# Mutating an antibody Fv against a helix-turn-helix regulator

The target was a helix-turn-helix transcriptional regulator from Microbacteriaceae.

Target sequence: MTDSTRRAWATPEQVAEWLQLGKAGTQKLRKMRREGNGPKFVTIGREVRYAWADVHAWCAARRDAPRG

Starting Fv, with heavy (H:) and light (L:) chains each numbered sequentially: VH: EVQLVQSGGDLVQPGGSLRLSCAVSGFTFTNAFMTWVRQAPGRGLEWVSLIIDPTFISYADSVKGRFTISRDNSKNTLYLQMNSLRVEDTAVYYCAREIIRVPGYEPKSYWGQGTLVTVSS VL: DIQMTQSPSALSASVGDRVTITCQASQDVDGFLNWYQQKPGKAPKLLIYDTSKLQTGVPSRFSGGGSGTDFTFTISSLQPEDIATYYCHQDFSKPYTFGQGTKVELK

The two are predicted to dock like this:
């Protein structure tokens, strides 16, 4: 893996760490996926991937999300 | 219209090198999951390599250490650098967009037309 | 690596016949089993993904089924345009592997 190229995709572990979800962070992300919540994701076989752009957009939307 | 236009196939000697190209249009290439699949004459399909980005690259054991998959997002082009070629690498090589599953959406599969690589003395 | 074994390797059938192809994986693929059609000189075409889900635009005479390690692909009434080689493919675990193919010919 080269460190000189910005990664476009993240694993659930990387997203959980970036969001500071703490212990069981990947389990929290899996629960969000099951419930139709959280950042947009894709699957390849049994693997889950998030686009960093979608993670950042999800966070931005939640910062200013209306109550309702 | 989706197009995957391949080039770079040739006749080469064993031990030689060749670079295949796959120029893409009709979908957003930057985040696409791209793959190479080959088919020896009269034989079945064999997966060769997958690239998502530099941190997500995978190879079949038969080509590890000899082949390198790469992409140039500024040119919408996928590459396969093939070194230390062997006679058994003789095949039609296809580039393709890998099947990904997005909730609520039908996965789509797109393939190039194929390019022949012949390794023979 | 997950090995995919198709049966039969070739078959001949008449227009209107029911054609069945089987695919056995060397280990459980959790339903990540796809079927491709390939005509001579052409790239493979995805017909069925995730065991039984038919791609839009693929005729309803094609179907897939199975679970675990044992999968089937069926053409309920063979048409002349269905003459091709058919491949099962797993994309559960890398390396993603294909069956050896089944060539379907007119009798």
């Amino acid at each position: 893996m080269t460190d000189s190229t910005r990664r476009a995709w993240a694993t659930p572990e990387q997203v959980a760490e970036w969001l500071q979800l703490g212990k069981a962070g990947t389990q929290k992300l899996r629960k969000m996926r099951r419930e139709g919540n959280g950042p947009k994701f894709v699957t390849i076989g049994r693997e889950v991937r998030y686009a960093w752009a979608d993670v950042h957009a999800w966070c931005a939307a939640r910062r200013d999300a209306p109550r309702g | 219209e989706v197009q995957l236009v391949q080039s770079g196939g040739d006749l080469v000697q064993p031990g030689g090198s060749l670079r295949l190209s796959c120029a893409v249009s009709g979908f957003t290439f930057t985040n696409a999951f791209m793959t190479w699949v080959r088919q020896a004459p009269g034989r079945g399909l064999e997966w060769v390599s997958l690239i998502i980005d530099p941190t997500f690259i995978s190879y079949a054991d038969s080509v590890k250490g000899r082949f390198t998959i790469s992409r140039d997002n500024s040119k919408n082009t996928l590459y396969l650098q093939m070194n230390s070629l062997r006679v058994e690498d003789t095949a039609v090589y296809y580039c393709a967009r890998e099947i990904i599953r997005v909730p609520g959406y039908e996965p789509k599969s797109y393939w190039g037309q194929g390019t022949l690589v012949t390794v023979s003395s | 690596d997950i090995q995919m074994t198709q049966s039969p390797s070739a078959l001949s059938a008449s227009v209107g016949d029911r054609v069945t192809i089987t695919c056995q994986a060397s280990q459980d693929v959790d339903g990540f089993l796809n079927w491709y059609q390939q005509k001579p000189g052409k790239a493979p075409k995805l017909l069925i993904y995730d065991t039984s889900k038919l791609q839009t635009g693929v005729p309803s005479r094609f179907s897939g089924g199975g679970s675990g390690t044992d999968f089937t692909f069926t053409i309920s009434s063979l048409q002349p345009e269905d003459i091709a080689t058919y491949y099962c493919h797993q994309d559960f675990s890398k390396p993603y592997t294909f069956g050896q193919g089944t060539k379907v010919e007119l009798k």

All structures and binding effects described here were predicted by computation, and none was measured.

## Round 1: H:Ile100Thr

H:Ile100Thr, in CDR-H3, was predicted to impair binding. Neither the starting design nor this smaller, more polar variant could be placed reliably on the target, so no contact could explain the difference. The starting design remained the running best.

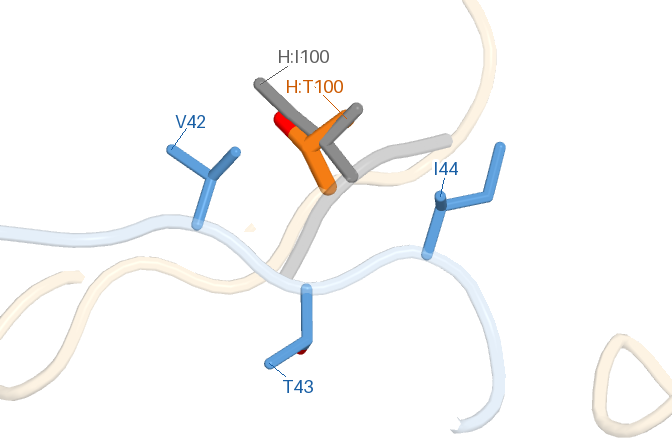
H:Ile100Thr near target Val42, Thr43 and Ile44, with the old side chain in gray, the new one in orange and target residues in blue. Each close-up shows one of several predicted models, with close polar atoms joined by dashes; some don't hold up in repeat predictions, and the text doesn't count them.

## Round 2: H:Phe56Gln

With H:Phe56Gln in CDR-H2, the modelled interface improved greatly. A well-defined binding mode emerged, in which the glutamine hydrogen-bonded to the target's Trp9 backbone and to its Arg49. An amide can both donate and accept hydrogen bonds, which probably suited this polar spot better than a phenyl ring. This variant became the running best.

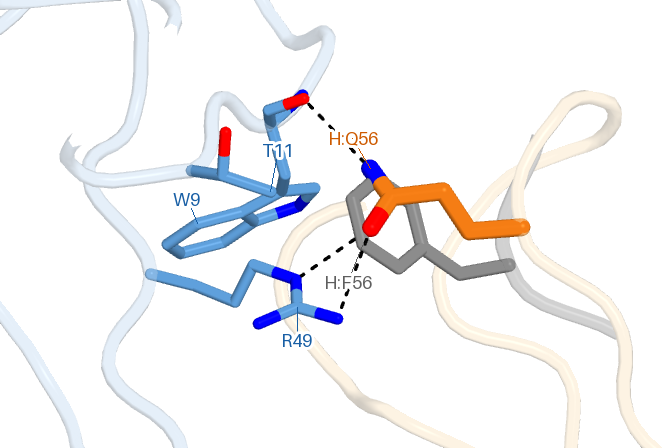
H:Phe56Gln with target Trp9, Thr11 and Arg49.

## Round 3: H:Phe33Asp/L:Phe32Gln/L:Phe92Tyr

H:Phe33Asp/L:Phe32Gln/L:Phe92Tyr scored far below the running best in the predictions and was discarded. H:Phe33 in CDR-H1 had rested against target Trp9, Val42, Ile44 and Arg49. L:Phe32 in CDR-L1 had covered Gly45 and Arg46, and L:Phe92 in CDR-L3 had also leaned on Arg46. The variant had no dependable binding mode. Trading two packing rings for polar groups was a plausible cause, although the individual effects could not be separated.

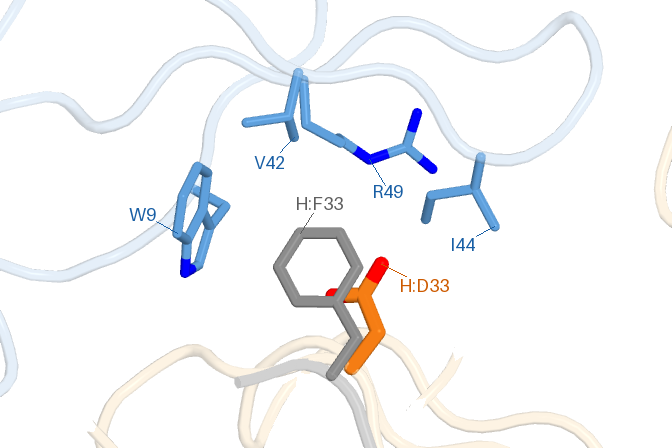
H:Phe33Asp laid onto the earlier design's pose, with target Trp9, Val42, Ile44 and Arg49.

## Round 4: L:Phe92Tyr

Predicted binding was essentially unchanged by L:Phe92Tyr alone. Tyrosine preserved the packing against target Arg46 and added a hydrogen bond to it. The bond brought no clear gain, perhaps because it only replaced bonds to water. The mutation was not kept, but its neutrality pointed to the other two as the likelier trouble in round 3.

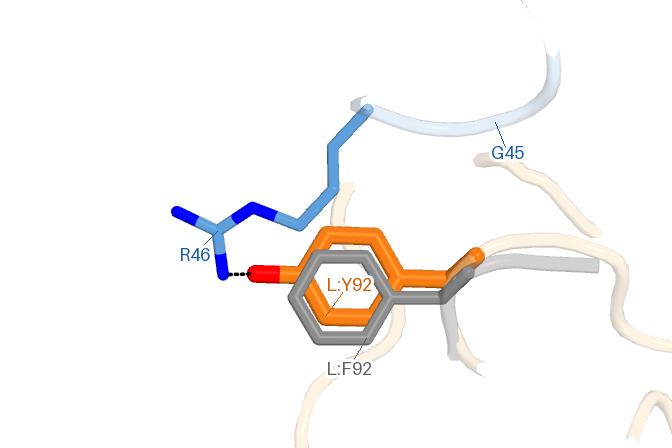
L:Phe92Tyr with target Gly45 and Arg46.

## Round 5: H:Phe33Ser/H:Asp53Thr/H:Glu98Tyr

H:Phe33Ser/H:Asp53Thr/H:Glu98Tyr was predicted to destabilize the complex severely. Serine at H:33 reached only target Ile44, giving up Trp9, Val42 and Arg49. In CDR-H2, H:Asp53 had hydrogen-bonded to the Trp9 backbone, whereas threonine merely grazed that residue.

Tyrosine at H:98 in CDR-H3 pressed more fully on Ile44 than glutamate had. H:Asn31 also gained a hydrogen bond to Trp9, and H:Arg101 gained contacts with Thr43 and Gly45. The losses apparently outweighed these additions, though no single mutation could be blamed. All three were dropped.

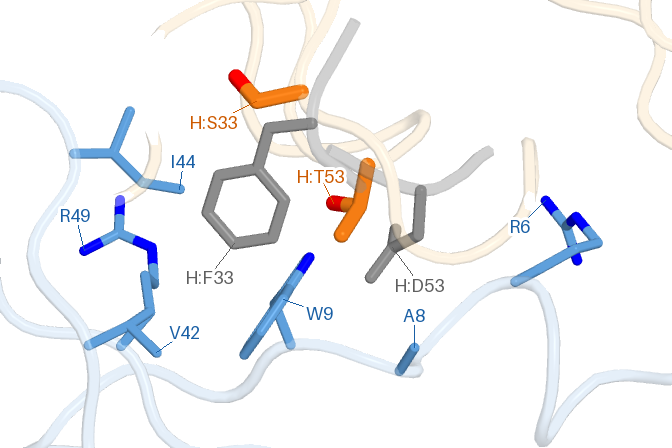
H:Phe33Ser and H:Asp53Thr with target Arg6, Ala8, Trp9, Val42, Ile44 and Arg49.

## Round 6: H:Val102Ala

H:Val102Ala, in CDR-H3, was predicted to improve binding. Valine had packed against Val42 in a target strand, while alanine only brushed Phe41 and Val42. Reduced contact did not itself explain the gain, but removing a branched side chain may have let the loop settle more comfortably. The mutation joined H:Phe56Gln in the running best.

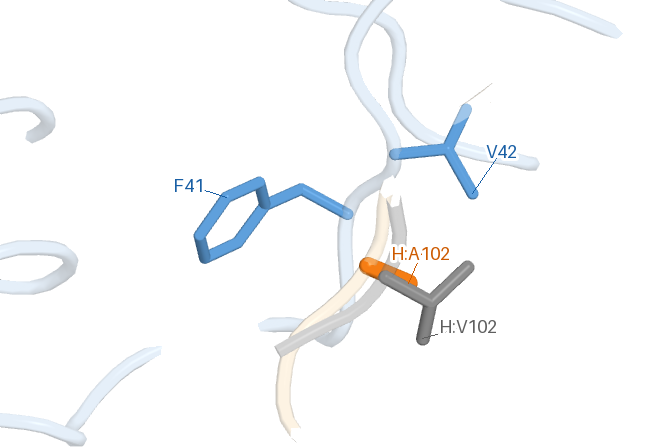
H:Val102Ala with target Phe41 and Val42.

## Round 7: H:Ala102Phe

The modelled interface deteriorated sharply with H:Ala102Phe. Phenylalanine restored the packing on target Val42 that alanine had largely given up. Yet the predictions placed alanine ahead of both valine and phenylalanine, suggesting that this position had little room for bulk. Alanine stayed.

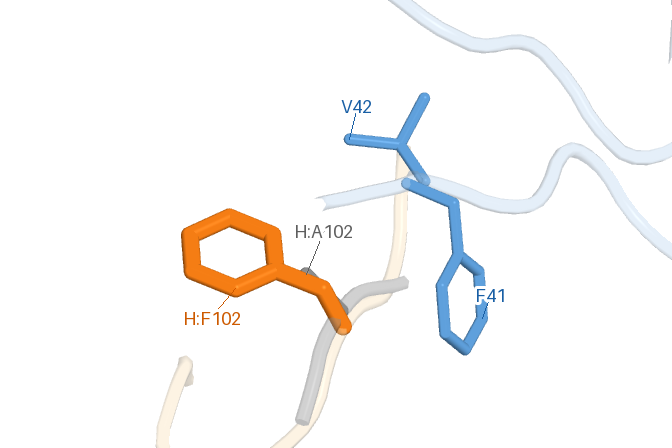
H:Ala102Phe with target Phe41 and Val42.

## Round 8: H:Asp53Ser

H:Asp53Ser reduced predicted binding. Aspartate's hydrogen bond to the target's Trp9 backbone disappeared, and serine made no lasting contact. A new bond from the H:Asn31 backbone to Trp9 apparently did not compensate. Since threonine had also lost the bond in round 5, a short hydroxyl side chain seemed a poor substitute for the carboxylate, and aspartate was retained.

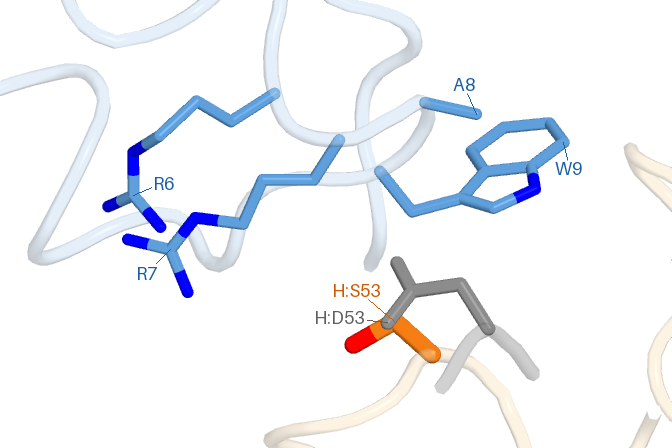
H:Asp53Ser with target Arg6, Arg7, Ala8 and Trp9.

## Round 9: H:Phe33Leu/H:Arg101Phe/H:Pro103Leu

For H:Phe33Leu/H:Arg101Phe/H:Pro103Leu, predicted binding was heavily reduced. H:Phe33 had spanned the target patch around Trp9 and Ile44. In CDR-H3, H:Arg101 had formed a backbone-to-backbone hydrogen bond with Thr43, and H:Pro103 had rested on Phe41. The variant could no longer be positioned reliably and was set aside. Leucine may have been too small to replace the ring, or the two CDR-H3 mutations may have reshaped the loop.

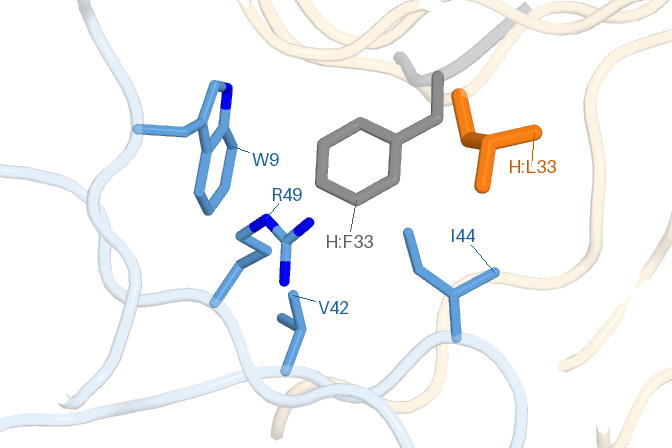
H:Phe33Leu laid onto the earlier design's pose, with target Trp9, Val42, Ile44 and Arg49.

## Round 10: H:Ile99Asn

H:Ile99Asn, in CDR-H3, scored about level with the running best in the predictions. Isoleucine had only skimmed target Thr43 and Ile44, and asparagine skimmed Ile44 alone. With so little contact at stake, polarity seemed to matter little. The mutation was not adopted.

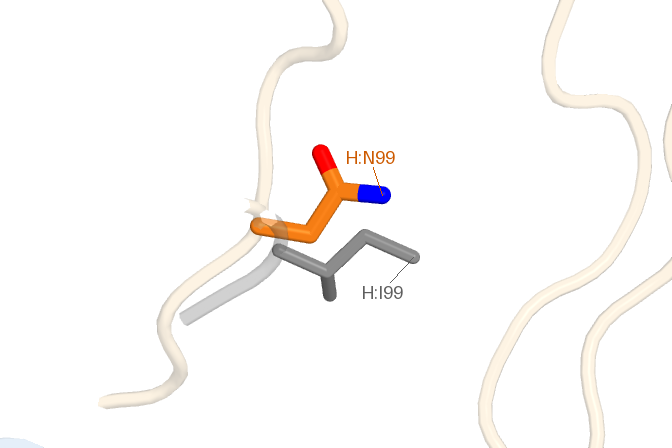
H:Ile99Asn, with no target residue close enough to be drawn.

## Round 11: H:Pro103Arg

H:Pro103Arg left the modelled interface about as good as before. Proline's packing on target Phe41 gave way to glancing contacts between arginine and target Gly36 and Phe41. That packing therefore appeared dispensable, although proline remained in the running best.

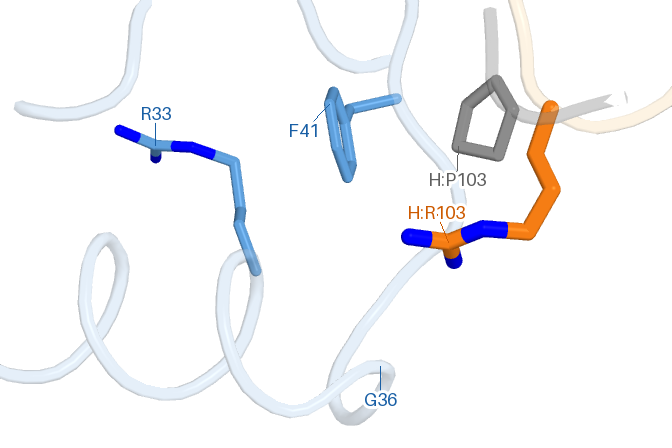
H:Pro103Arg with target Arg33, Gly36 and Phe41.

## Round 12: H:Ile52Tyr

H:Ile52Tyr, in CDR-H2, was predicted to impair binding substantially. Isoleucine had nestled against target Trp9, Ile44 and Arg49. Tyrosine kept the latter two and hydrogen-bonded to Glu47, but lost Trp9.

Elsewhere, L:Asp91 and L:Ser93 gained hydrogen bonds to target Gly45 and Arg46, respectively, while H:Glu98 lost its packing on Ile44 and L:Phe32 its packing on Arg46. The larger ring probably shifted the whole fit, at a cost the new bonds could not repay. Isoleucine was kept.

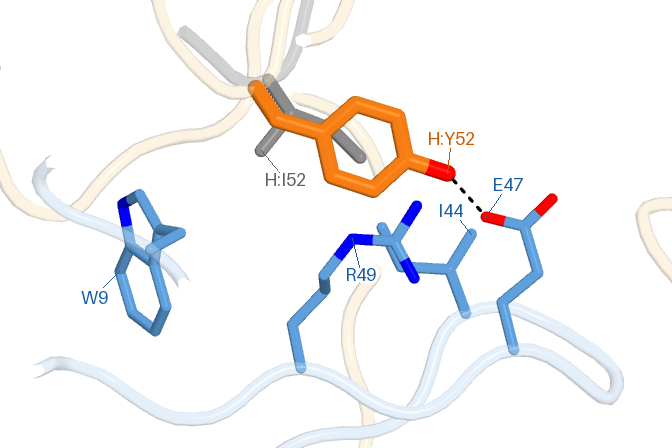
H:Ile52Tyr with target Trp9, Ile44, Glu47 and Arg49.

## Round 13: H:Ile100Thr/L:Phe92Tyr/L:Lys94Arg

H:Ile100Thr/L:Phe92Tyr/L:Lys94Arg was predicted to stabilize the complex. At H:100, isoleucine's packing on target Val42 became light contact between threonine and Thr43 and Ile44. L:Tyr92 kept the packing on Arg46 and added hydrogen bonds to it through both side chain and backbone. In the same CDR-L3 loop, L:Arg94 preserved lysine's salt bridge with target Glu47, though it lay near the like charge of Arg49.

The gain could not be assigned to one mutation. H:Ile100Thr had been unfavorable in the starting design, L:Phe92Tyr had been neutral alone, and L:Lys94Arg was never tested separately. All three passed into the running best.

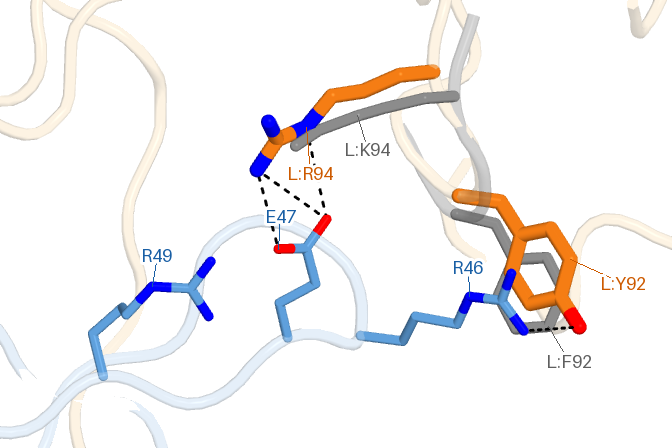
L:Phe92Tyr and L:Lys94Arg with target Arg46, Glu47 and Arg49.

## Round 14: H:Ile99Leu

With H:Ile99Leu, predicted binding held roughly steady. Like isoleucine, leucine made only marginal contact with target Thr43 and Ile44. H:Ile52 gained packing on Ile44 as H:Leu50 lost it, perhaps an even trade. As in round 10, this position appeared tolerant, and the running best stood.

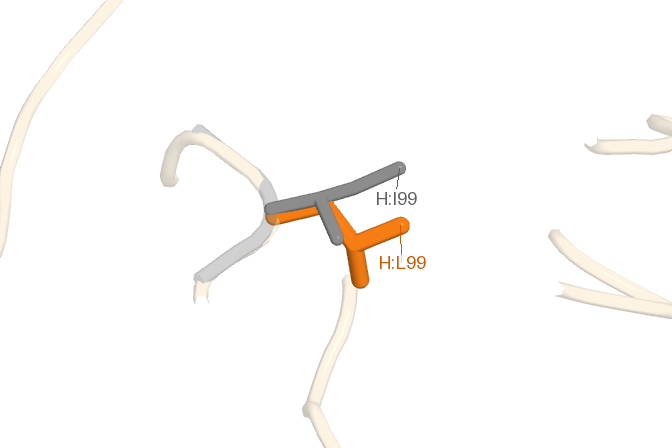
H:Ile99Leu, with no target residue close enough to be drawn.

## Round 15: H:Thr55Ser

H:Thr55Ser, in CDR-H2, made no appreciable difference to predicted binding. Threonine had lain against target Arg6 and Arg7, whereas serine hydrogen-bonded to the Arg6 backbone through both its hydroxyl and its own backbone. H:Asp53 also gained packing on Trp9. The contacts gained and lost seemed to balance, and the mutation was not carried forward.

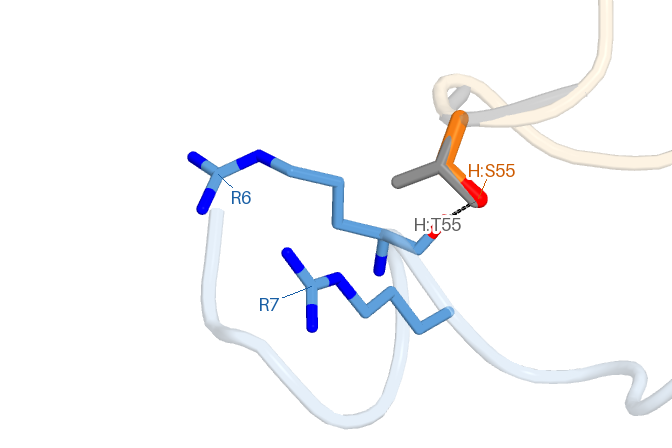
H:Thr55Ser with target Arg6 and Arg7.

## The final design

The best design overall came from round 13 and carried H:Phe56Gln/H:Ile100Thr/H:Val102Ala/L:Phe92Tyr/L:Lys94Arg. It had a confidently modelled interface, and its predicted binding was far better than that of the starting Fv.

Final sequence: VH: EVQLVQSGGDLVQPGGSLRLSCAVSGFTFTNAFMTWVRQAPGRGLEWVSLIIDPTQISYADSVKGRFTISRDNSKNTLYLQMNSLRVEDTAVYYCAREITRAPGYEPKSYWGQGTLVTVSS VL: DIQMTQSPSALSASVGDRVTITCQASQDVDGFLNWYQQKPGKAPKLLIYDTSKLQTGVPSRFSGGGSGTDFTFTISSLQPEDIATYYCHQDYSRPYTFGQGTKVELK

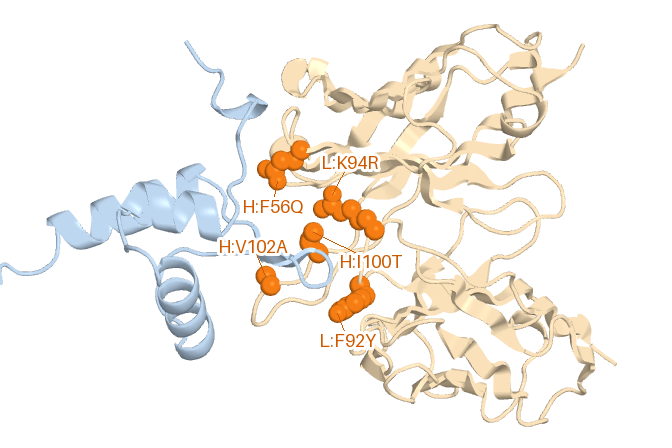
The whole final complex, with the target in pale blue, the binder in pale orange and side chains that differ from the start as orange spheres.

## What this target wants from a binder

The predictions favored compact, nonpolar packing on the target patch formed by Trp9, Val42, Ile44 and Arg49. H:Phe33 spanned it, supported by H:Ile52 on Trp9 and by H:Leu50 and H:Glu98 on Ile44. Every variant lacking H:Phe33 fared far worse, although each carried other mutations too.

Beside that patch, the models favored hydrogen-bonding side chains: aspartate at H:53 for the Ala8 and Trp9 backbone, and glutamine at H:56 for the Trp9 backbone and Arg49. Along the target's strand, they favored a small residue at H:102, next to the backbone bond between H:Arg101 and Thr43. On the light chain, the best design placed aromatic rings at L:32 and L:92 against Arg46 and a positive charge at L:94 opposite Glu47. Positions H:55, H:99 and H:103 tolerated the single mutations tried.

The predictions argued against bulky rings at H:52 or H:102, polar replacements for the aromatics at H:33 and L:32, and short hydroxyl side chains at H:53. Extra hydrogen bonds alone did not ensure better predicted binding, especially when they came at the expense of packing on Trp9.